Researcher: The target is a PaaI family thioesterase from Weissella ceti.

Target sequence: MTVSKFFHLNAEILTAELVTVTLPITAQTKQPYGVVHGGINALIAEEAASLGANEALKAADRTDVVAVGVDIQTHHLAAVSQGVLEGRATPIHIGGRIQTWKVSIREMITDTPTAFSTVTLTTMPLPK

Starting minibinder: SAEERAREKAEEITEIVEGFEPYIQTFHKMQLADNAYAFLVRFAPGLRSVAEELKAEIRAYAGDDARIVVRVLPEGVILAAQLTVREEQ

Here is the predicted structure of the unmutated complex.
């Protein structure tokens, strides 16, 4: 069971210029007092940015490596307790080894911003 | 039960959405809780009127049990809905 399968993360748009990822809010995503755990925002941001970074590597014919997160900074905004979270990732900088992506997270049913993140990624060799 | 009624209503909403299949790029139904489901429907750019028609049909069926929003984005039009069925007393 992967993290993506456990939380039902789903990629809707998957390109080197835009990635959207959704995550349904369920009991598994909540604090005991009923709002979404802030770490879920960071999880969405890491997933969306990693997917986008890998798309950028594919577009540059870099199929021998995979993007891995080096740093993530998440600014939590509104707390939410129901609905579906969406992360929207776009590139800030795509370099040879380092990529930086920004991710906006919102609750889709109410259109409520829940976080803004930056993610820095590097490359790691794929196993042969 | 609210769980059973929610499942039944979610299946009917699914059928309503599928009636718009020629216009739909993606459709996801997600269970949020025993008595709650979310529906995400994406349309191509320029299809706001189609998304609003779908919203009206879901609203006509589900009434206050559904919260529905239509968003217009550069990459397309999104209808997002949540069905929540409360216990009867």
């Amino acid at each position: 069971m992967t993290v993506s399968k456990f939380f039902h993360l789903n990629a809707e748009i998957l390109t080197a210029e835009l990635v959207t990822v959704t995550l349904p809010i369920t009991a598994q995503t909540k604090q005991p007092y009923g709002v979404v755990h802030g770490g879920i925002n960071a999880l969405i941001a890491e997933e969306a940015a990693s997917l986008g970074a890998n798309e950028a590597l594919k577009a540059a014919d870099r199929t021998d490596v995979v993007a891995v997160g080096v740093d993530i900074q998440t600014h939590h905004l509104a707390a939410v307790s129901q609905g579906v979270l969406e992360g929207r990732a776009t590139p800030i900088h795509i370099g040879g080894r380092i990529q930086t992506w920004k991710v906006s997270i919102r609750e889709m049913i109410t259109d409520t911003p829940t976080a803004f993140s930056t993610v820095t990624l590097t490359t790691m060799p794929l196993p042969k | 039960s609210a769980e059973e009624r929610a499942r039944e209503k979610a299946e009917e909403i699914t059928e309503i959405v599928e009636g718009f299949e020629p216009y739909i790029q993606t459709f996801h139904k997600m269970q949020l809780a025993d008595n709650a489901y979310a529906f995400l429907v994406r349309f191509a750019p320029g299809l706001r009127s189609v998304a609003e028609e779908l919203k009206a049909e879901i609203r006509a069926y589900a009434g206050d049990d559904a919260r529905i929003v239509v968003r217009v984005l550069p990459e397309g039009v999104i209808l997002a809905a949540q069905l929540t069925v409360r216990e009867e007393q």

Modeller: Every structure and every effect on binding here comes from computation, not experiment.

Researcher: How would proline in place of the binder's Arg71 change engagement with the target?

Modeller: It is predicted to weaken engagement greatly, so the starting design remains the incumbent. Arg71, on the third strand, forms salt bridges with the target's Glu86 and Asp111 and lies against Arg106. Proline only grazes Arg106. It has no charge and no backbone NH, so it probably costs strand stability as well as the salt bridges.

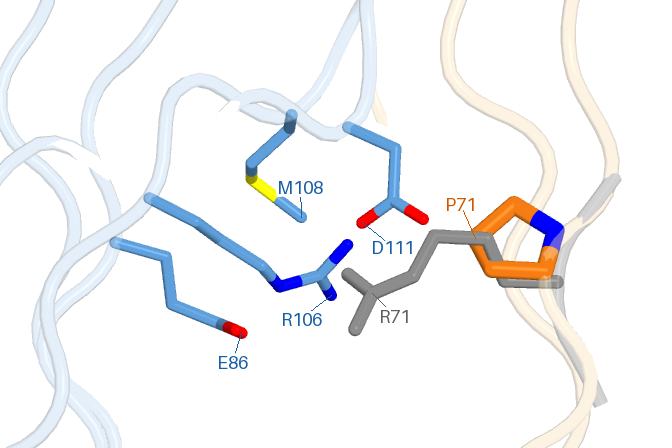
Proline in place of Arg71 near Glu86, Arg106 and Asp111, with the old side chain gray, the new one orange and target residues blue. Dashes in these pictures mark polar contacts in a single prediction; the text goes by what most predictions agree on, which may be fewer bonds.

Researcher: Can isoleucine in place of Ala80 be regarded as beneficial?

Modeller: Yes, it is predicted to help, and this variant becomes the incumbent. On the fourth strand, alanine reaches only the target's Met108, while isoleucine also meets Val84 and Ile109. A larger, strand-friendly side chain seems to fill this hydrophobic patch better.

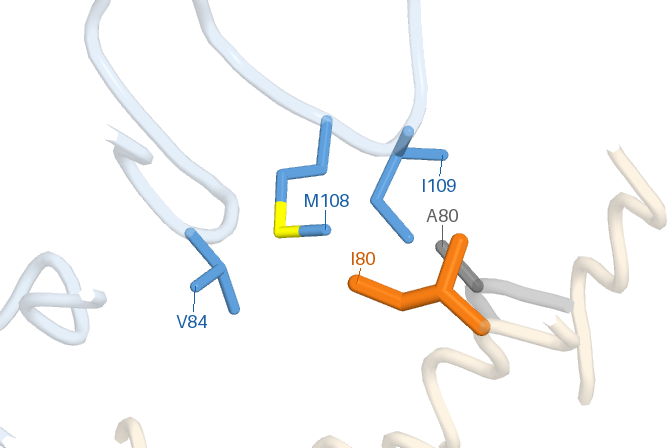
Isoleucine in place of Ala80, with the target's Val84, Met108 and Ile109.

Researcher: Does isoleucine in place of Met30 make the association less stable?

Modeller: Yes, much less stable in the model. Methionine, on the first strand, rests against the target's Pro24 and Val84. Isoleucine keeps Pro24 but trades Val84 for His8, suggesting that hydrophobicity is insufficient without the right reach.

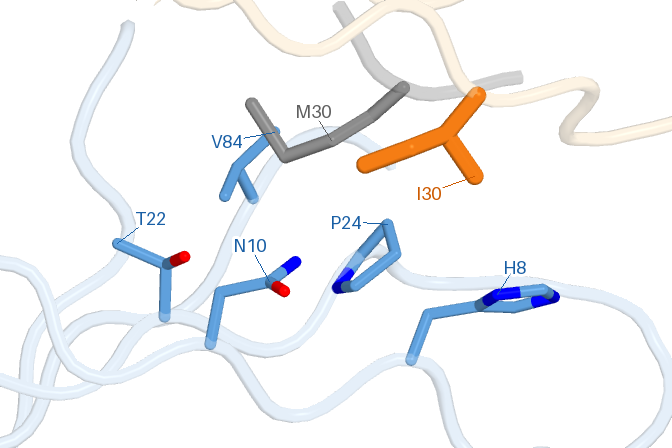
Isoleucine in place of Met30, with the target's His8, Pro24 and Val84.

Researcher: With tryptophan in place of Ile80, is the binder stronger or weaker than the incumbent?

Modeller: Far weaker, by prediction. Tryptophan keeps the target's Val84 and Ile109 but exchanges Met108 for Pro24. The binder shifts, and its Met30 loses Val84. The ring is probably too bulky for this patch.

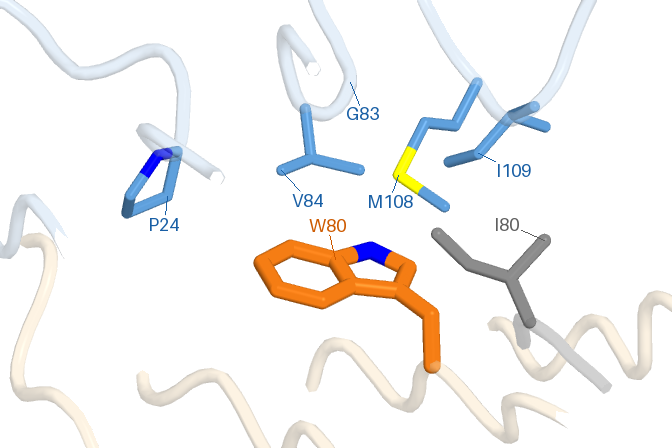
Tryptophan in place of Ile80, with the target's Pro24, Val84, Met108 and Ile109.

Researcher: Does tyrosine in place of Glu75 leave less affinity than the incumbent has?

Modeller: Yes, predicted affinity falls. Either residue in this binder loop touches the target's Ile13 and Leu18, but the salt bridge to Arg88 becomes a neutral hydrogen bond. The negative charge appears to matter.

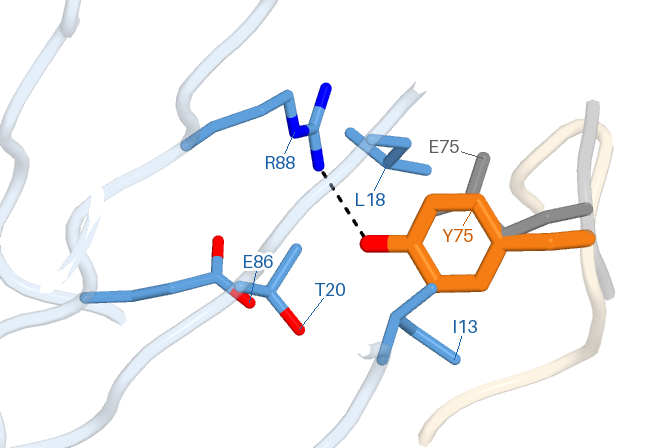
Tyrosine in place of Glu75, with the target's Ile13, Leu18 and Arg88.

Researcher: How would isoleucine in place of Leu32 change engagement?

Modeller: It weakens modelled engagement sharply. This first-strand position keeps the target's Pro24 and adds Thr26, but the binder's Met30 loses Val84 and its Arg71 loses Asp111. Branching nearer the backbone may unsettle the surrounding fit.

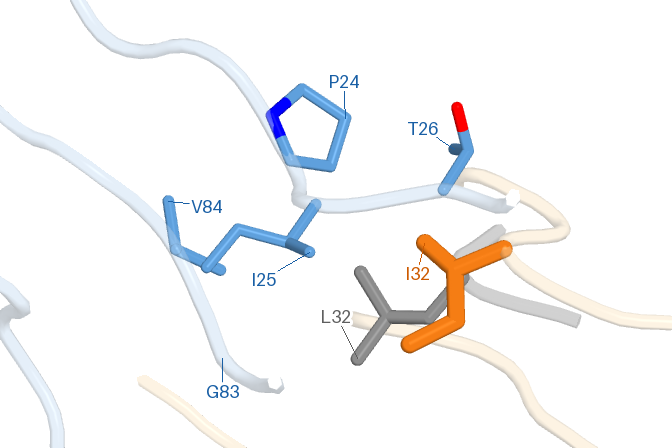
Isoleucine in place of Leu32, with the target's Pro24, Thr26 and Val84.

Researcher: Is it beneficial to combine alanine in place of Leu40, methionine in place of Leu73 and glycine in place of Glu75?

Modeller: No, it is predicted to be highly detrimental, and no reliable binding arrangement emerges. In the incumbent, Leu40 on the second strand touches the target's Glu12 and Met108, Leu73 on the third skims Arg88, and Glu75 pairs with Arg88. Lost packing and charge could both contribute, but the edits cannot be separated.

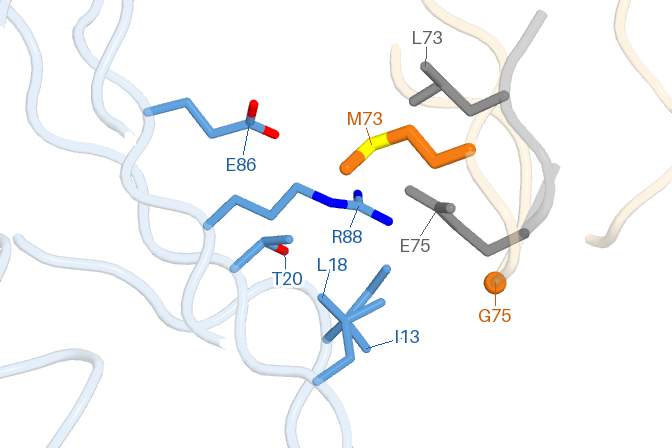
Glycine in place of Glu75 and methionine in place of Leu73, with the target's Ile13, Leu18 and Arg88.

Researcher: Do arginine in place of His28, glutamate in place of Leu73 and leucine in place of Gln82 make the association less stable?

Modeller: No, the computed association becomes more stable, and all three edits enter the incumbent. On the first strand, histidine hydrogen-bonds to the target's Glu12, whereas arginine forms a salt bridge there and hydrogen-bonds to Asn10. Glu73 gains salt bridges to the target's Arg88 and Arg106, despite nearby Glu86. Leu82, on the fourth strand, touches Ile109 as glutamine does. Better charge matching is plausible, though no edit earns the credit alone.

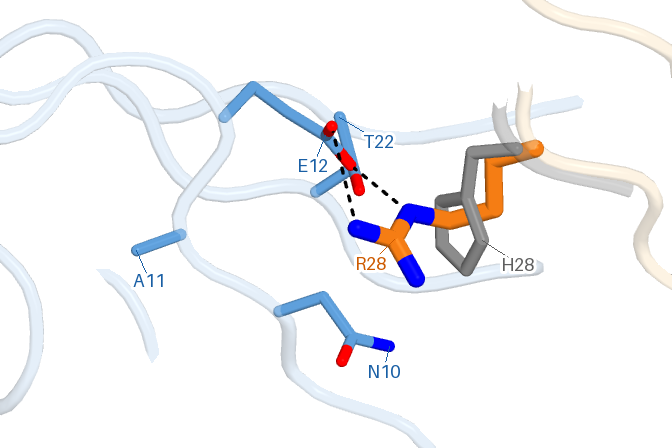
Arginine in place of His28, with the target's Asn10 and Glu12.

Researcher: Is the binder stronger or weaker with alanine in place of Arg28, isoleucine in place of Leu32 and glutamine in place of Val69?

Modeller: Much weaker in the prediction. Alanine gives up the bonds to the target's Asn10 and Glu12, and Ile32, already unfavorable alone, trades Gly83 for Thr26. Position 69 is marginal to the interface with either residue. The binder's Ile80 also loses Val84.

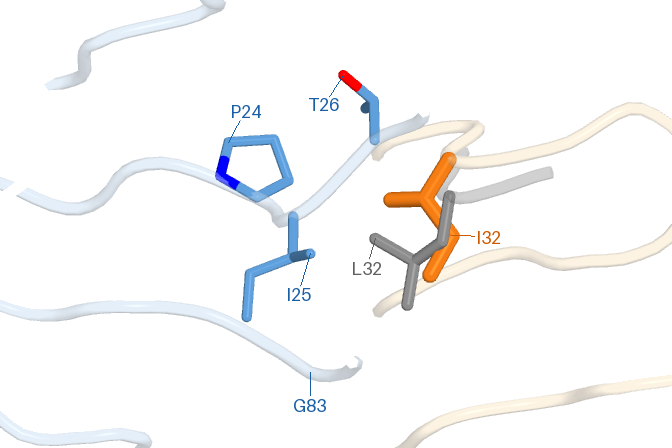
Isoleucine in place of Leu32, with the target's Pro24, Thr26 and Gly83.

Researcher: Does affinity drop with valine in place of Ala2, tyrosine in place of Met30 and glutamine in place of Leu82?

Modeller: No, expected affinity is about the same, so the incumbent stays. Tyrosine keeps the target's Pro24 and Val84 and adds hydrogen bonds to Asn10, Thr22 and the backbone of His8. The binder's Arg28 loses its Asn10 bond, perhaps offsetting those gains. Position 2, in the first helix, makes no lasting contact, and Gln82 still touches Ile109.

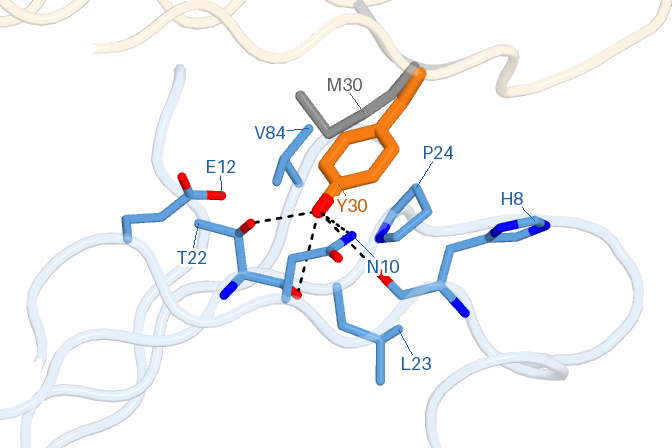
Tyrosine in place of Met30, with the target's His8, Asn10, Thr22, Pro24 and Val84.

Researcher: How would lysine in place of Met30 change engagement?

Modeller: It is predicted to weaken it severely. Lysine keeps the target's Pro24 and bonds to Asn10, which the binder's Arg28 releases. Like isoleucine, it misses Val84, whereas methionine and tyrosine reach it. Covering Val84 therefore looks important.

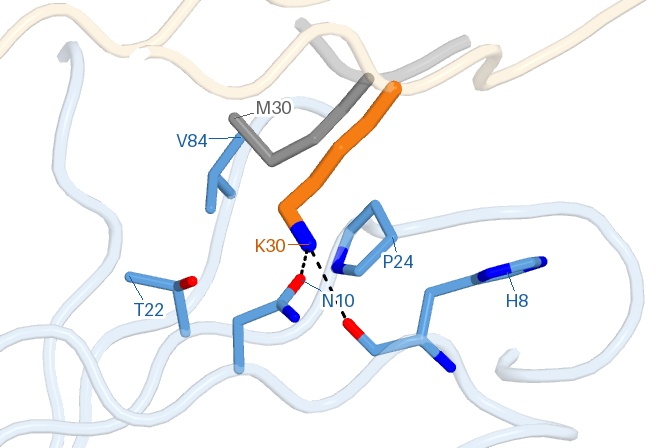
Lysine in place of Met30, with the target's Asn10, Pro24 and Val84.

Researcher: Can asparagine in place of both Arg28 and Leu40, with valine in place of Ile80, be considered beneficial?

Modeller: No, the model finds it detrimental. Asn28 bonds to the target's Thr22 but lacks the Glu12 salt bridge, and Val80 falls short of Val84. Asn40 adds a hydrogen bond to Glu12, and the binder's Arg42 pairs with that glutamate, apparently without making up the losses.

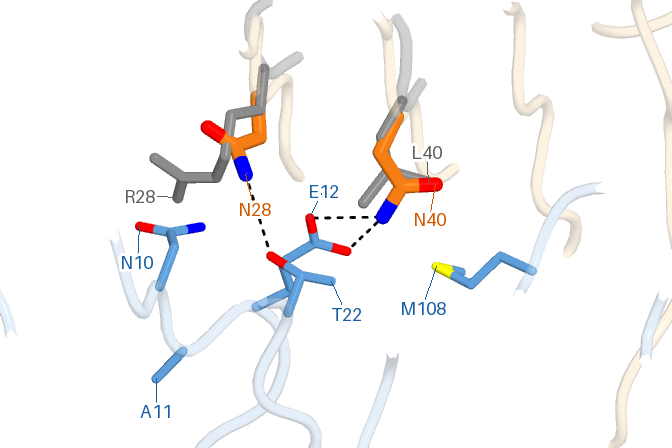
Asparagine in place of Arg28 and Leu40, with the target's Asn10, Glu12, Thr22 and Met108.

Researcher: Does glutamate in place of Arg67 destabilize the association?

Modeller: No, predicted stability is about the same, and the edit is not kept. Both residues lie against the target's Ile109 from the third strand. Neither forms a salt bridge with the target, which may be why reversing the charge matters so little.

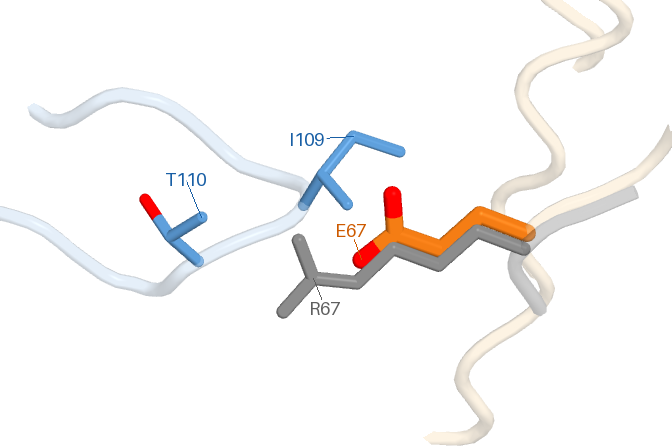
Glutamate in place of Arg67, with the target's Ile109 and Thr110.

Researcher: Is the binder stronger or weaker with glutamine in place of Arg67, proline in place of Glu73 and asparagine in place of Leu82?

Modeller: Neither; it is predicted to bind equivalently, and the incumbent stands. Gln67 and Asn82 both keep the target's Ile109. Proline loses the salt bridges to Arg88 and Arg106, but also removes a like charge near Glu86. Those effects may cancel, so Glu73 seems dispensable in this combination.

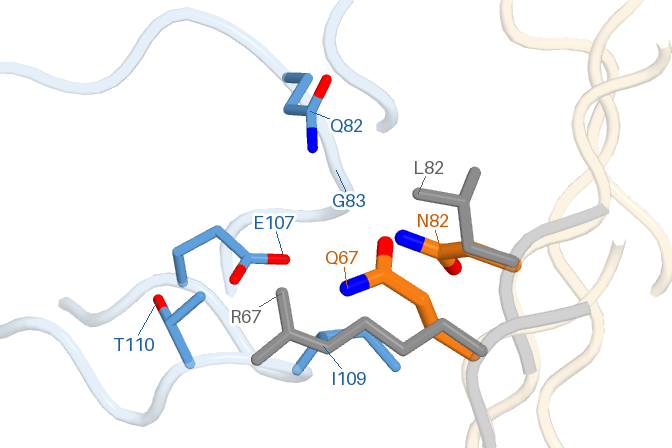
Asparagine in place of Leu82 and glutamine in place of Arg67, with the target's Gln82, Gly83 and Ile109.

Researcher: Does the variant with phenylalanine in place of Leu32 retain less affinity?

Modeller: Yes, far less by computation. The ring keeps the target's Pro24 but leaves Gly83 for His8 and Thr26. As with isoleucine alone at this position, the binder's Met30 loses Val84, suggesting that leucine's shape helps seat its neighbor.

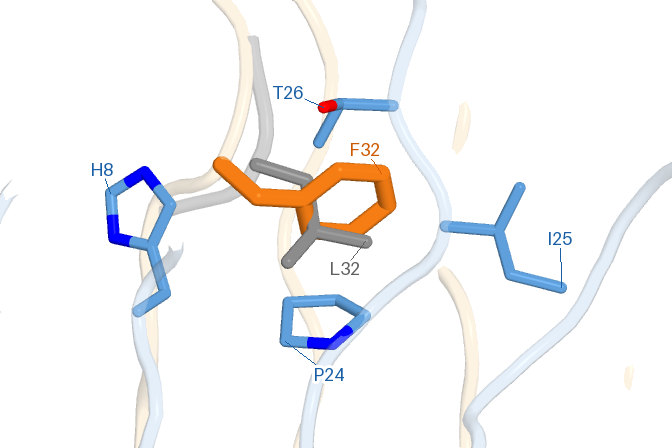
Phenylalanine in place of Leu32, with the old binder laid onto the new pose and the target's His8, Pro24 and Thr26.

Researcher: How would asparagine in place of Arg28, phenylalanine in place of Leu32 and proline in place of Ala38 change engagement?

Modeller: They weaken predicted engagement greatly. Asn28 offers the target's Glu12 a hydrogen bond instead of a salt bridge, Phe32 has no stable contact, and the binder's Met30 loses Pro24. Pro38, on the second strand, meets Val84 more fully than alanine, but that seems small beside the disruption of the first strand's contacts.

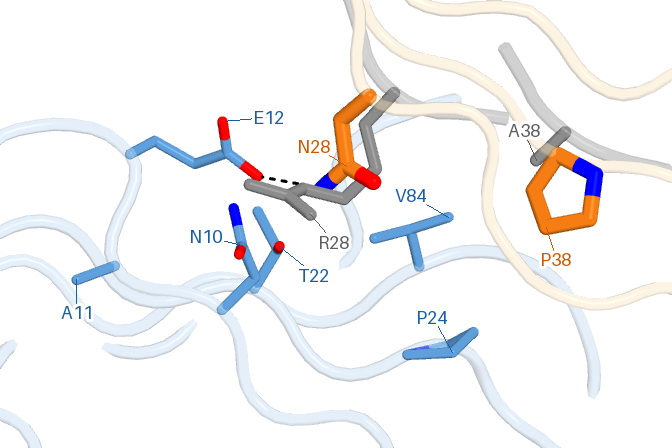
Asparagine in place of Arg28 and proline in place of Ala38, with the target's Asn10, Glu12, Pro24 and Val84.

Researcher: Is methionine in place of Arg42 beneficial?

Modeller: No, it is inconsequential in the model and is not adopted. This second-strand position keeps touching the target's Glu12 and swaps a salt bridge with Glu86 for contact with Ile13, apparently an even trade.

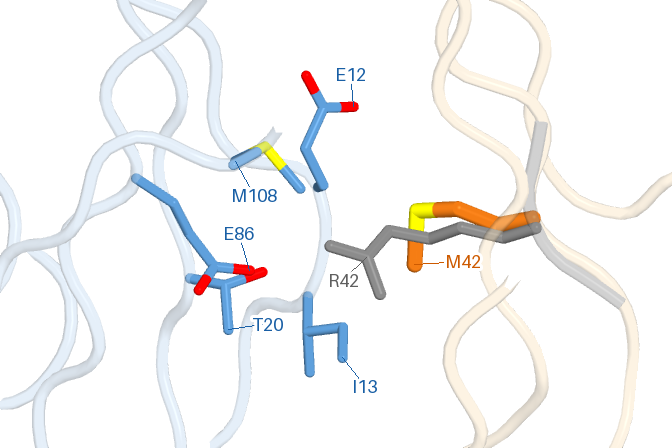
Methionine in place of Arg42, with the target's Glu12, Ile13 and Glu86.

Researcher: Do glutamine in place of Arg28, methionine in place of Leu32 and proline in place of Arg71 make the association less stable?

Modeller: Yes, drastically so in the prediction, which finds no dependable placement for the binder. The incumbent's Arg28 grips the target's Asn10 and Glu12, Leu32 covers Pro24 and Gly83, and Arg71 hydrogen-bonds to the backbone of Met108 and Ile109. Pro71 is very damaging alone in the starting design, so the other edits' shares are unknown.

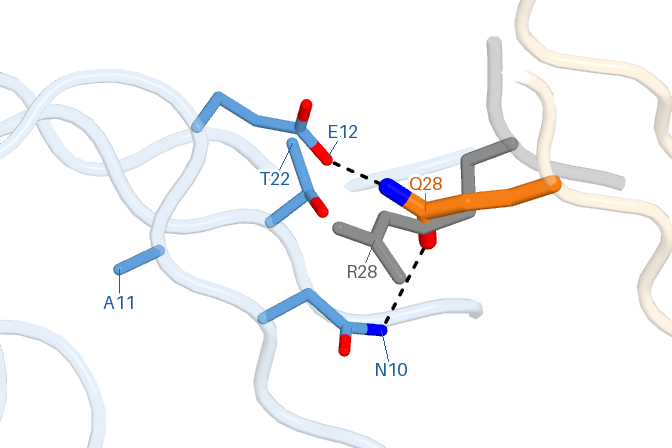
Glutamine in place of Arg28, with the target's Asn10 and Glu12.

Researcher: Is the binder stronger or weaker with histidine in place of Leu40, tyrosine in place of Arg42 and asparagine in place of Ile80?

Modeller: Weaker, by prediction. His40 adds the target's Thr22 and Met108, and Tyr42 touches Ile13 and replaces the Glu86 salt bridge with a hydrogen bond. Asn80 keeps Met108 but loses Val84 and Ile109. A polar residue in that hydrophobic patch is a likely cause, though it is not isolated here.

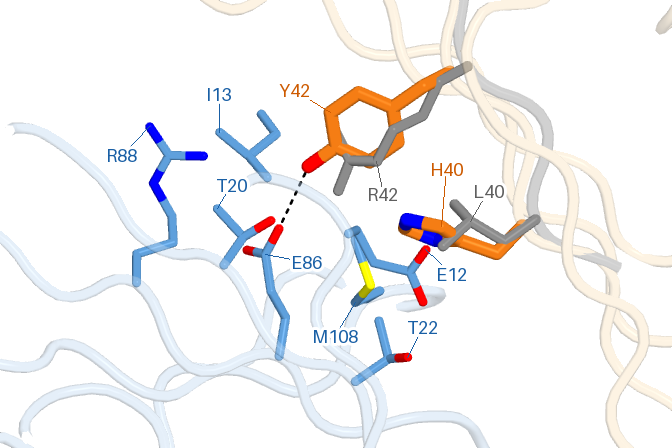
Tyrosine in place of Arg42 and histidine in place of Leu40, with the target's Glu12, Ile13, Thr22, Glu86 and Met108.

Researcher: Which design is best overall?

Modeller: The incumbent, which carries Arg28, Glu73, Ile80 and Leu82 and is predicted to bind better than the starting design.

Final sequence: SAEERAREKAEEITEIVEGFEPYIQTFRKMQLADNAYAFLVRFAPGLRSVAEELKAEIRAYAGDDARIVVRVEPEGVILIALLTVREEQ

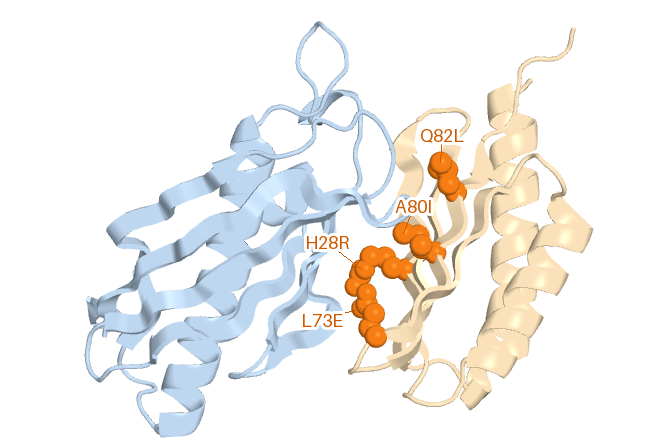
The whole final complex, with the target pale blue, the binder pale orange and side chains that differ from the start as orange spheres.

Researcher: What does this target want from a binder?

Modeller: The predictions favor closely fitted hydrophobic side chains: isoleucine at binder position 80 against the target's Val84, Met108 and Ile109, methionine or possibly tyrosine at 30 spanning Pro24 and Val84, and leucine at 32 beside Pro24. Around these, they favor Arg71 near the target's Met108 and Asp111, Glu75 paired with Arg88, and probably Arg28 at Asn10 and Glu12, although that position only changes alongside others. Binder positions 42, 67, 73 and 82 look more tolerant. The predictions argue against proline at 71, tryptophan and probably small or polar residues at 80, isoleucine or phenylalanine at 32, losing the charge at 75, and a residue at 30 that misses Val84.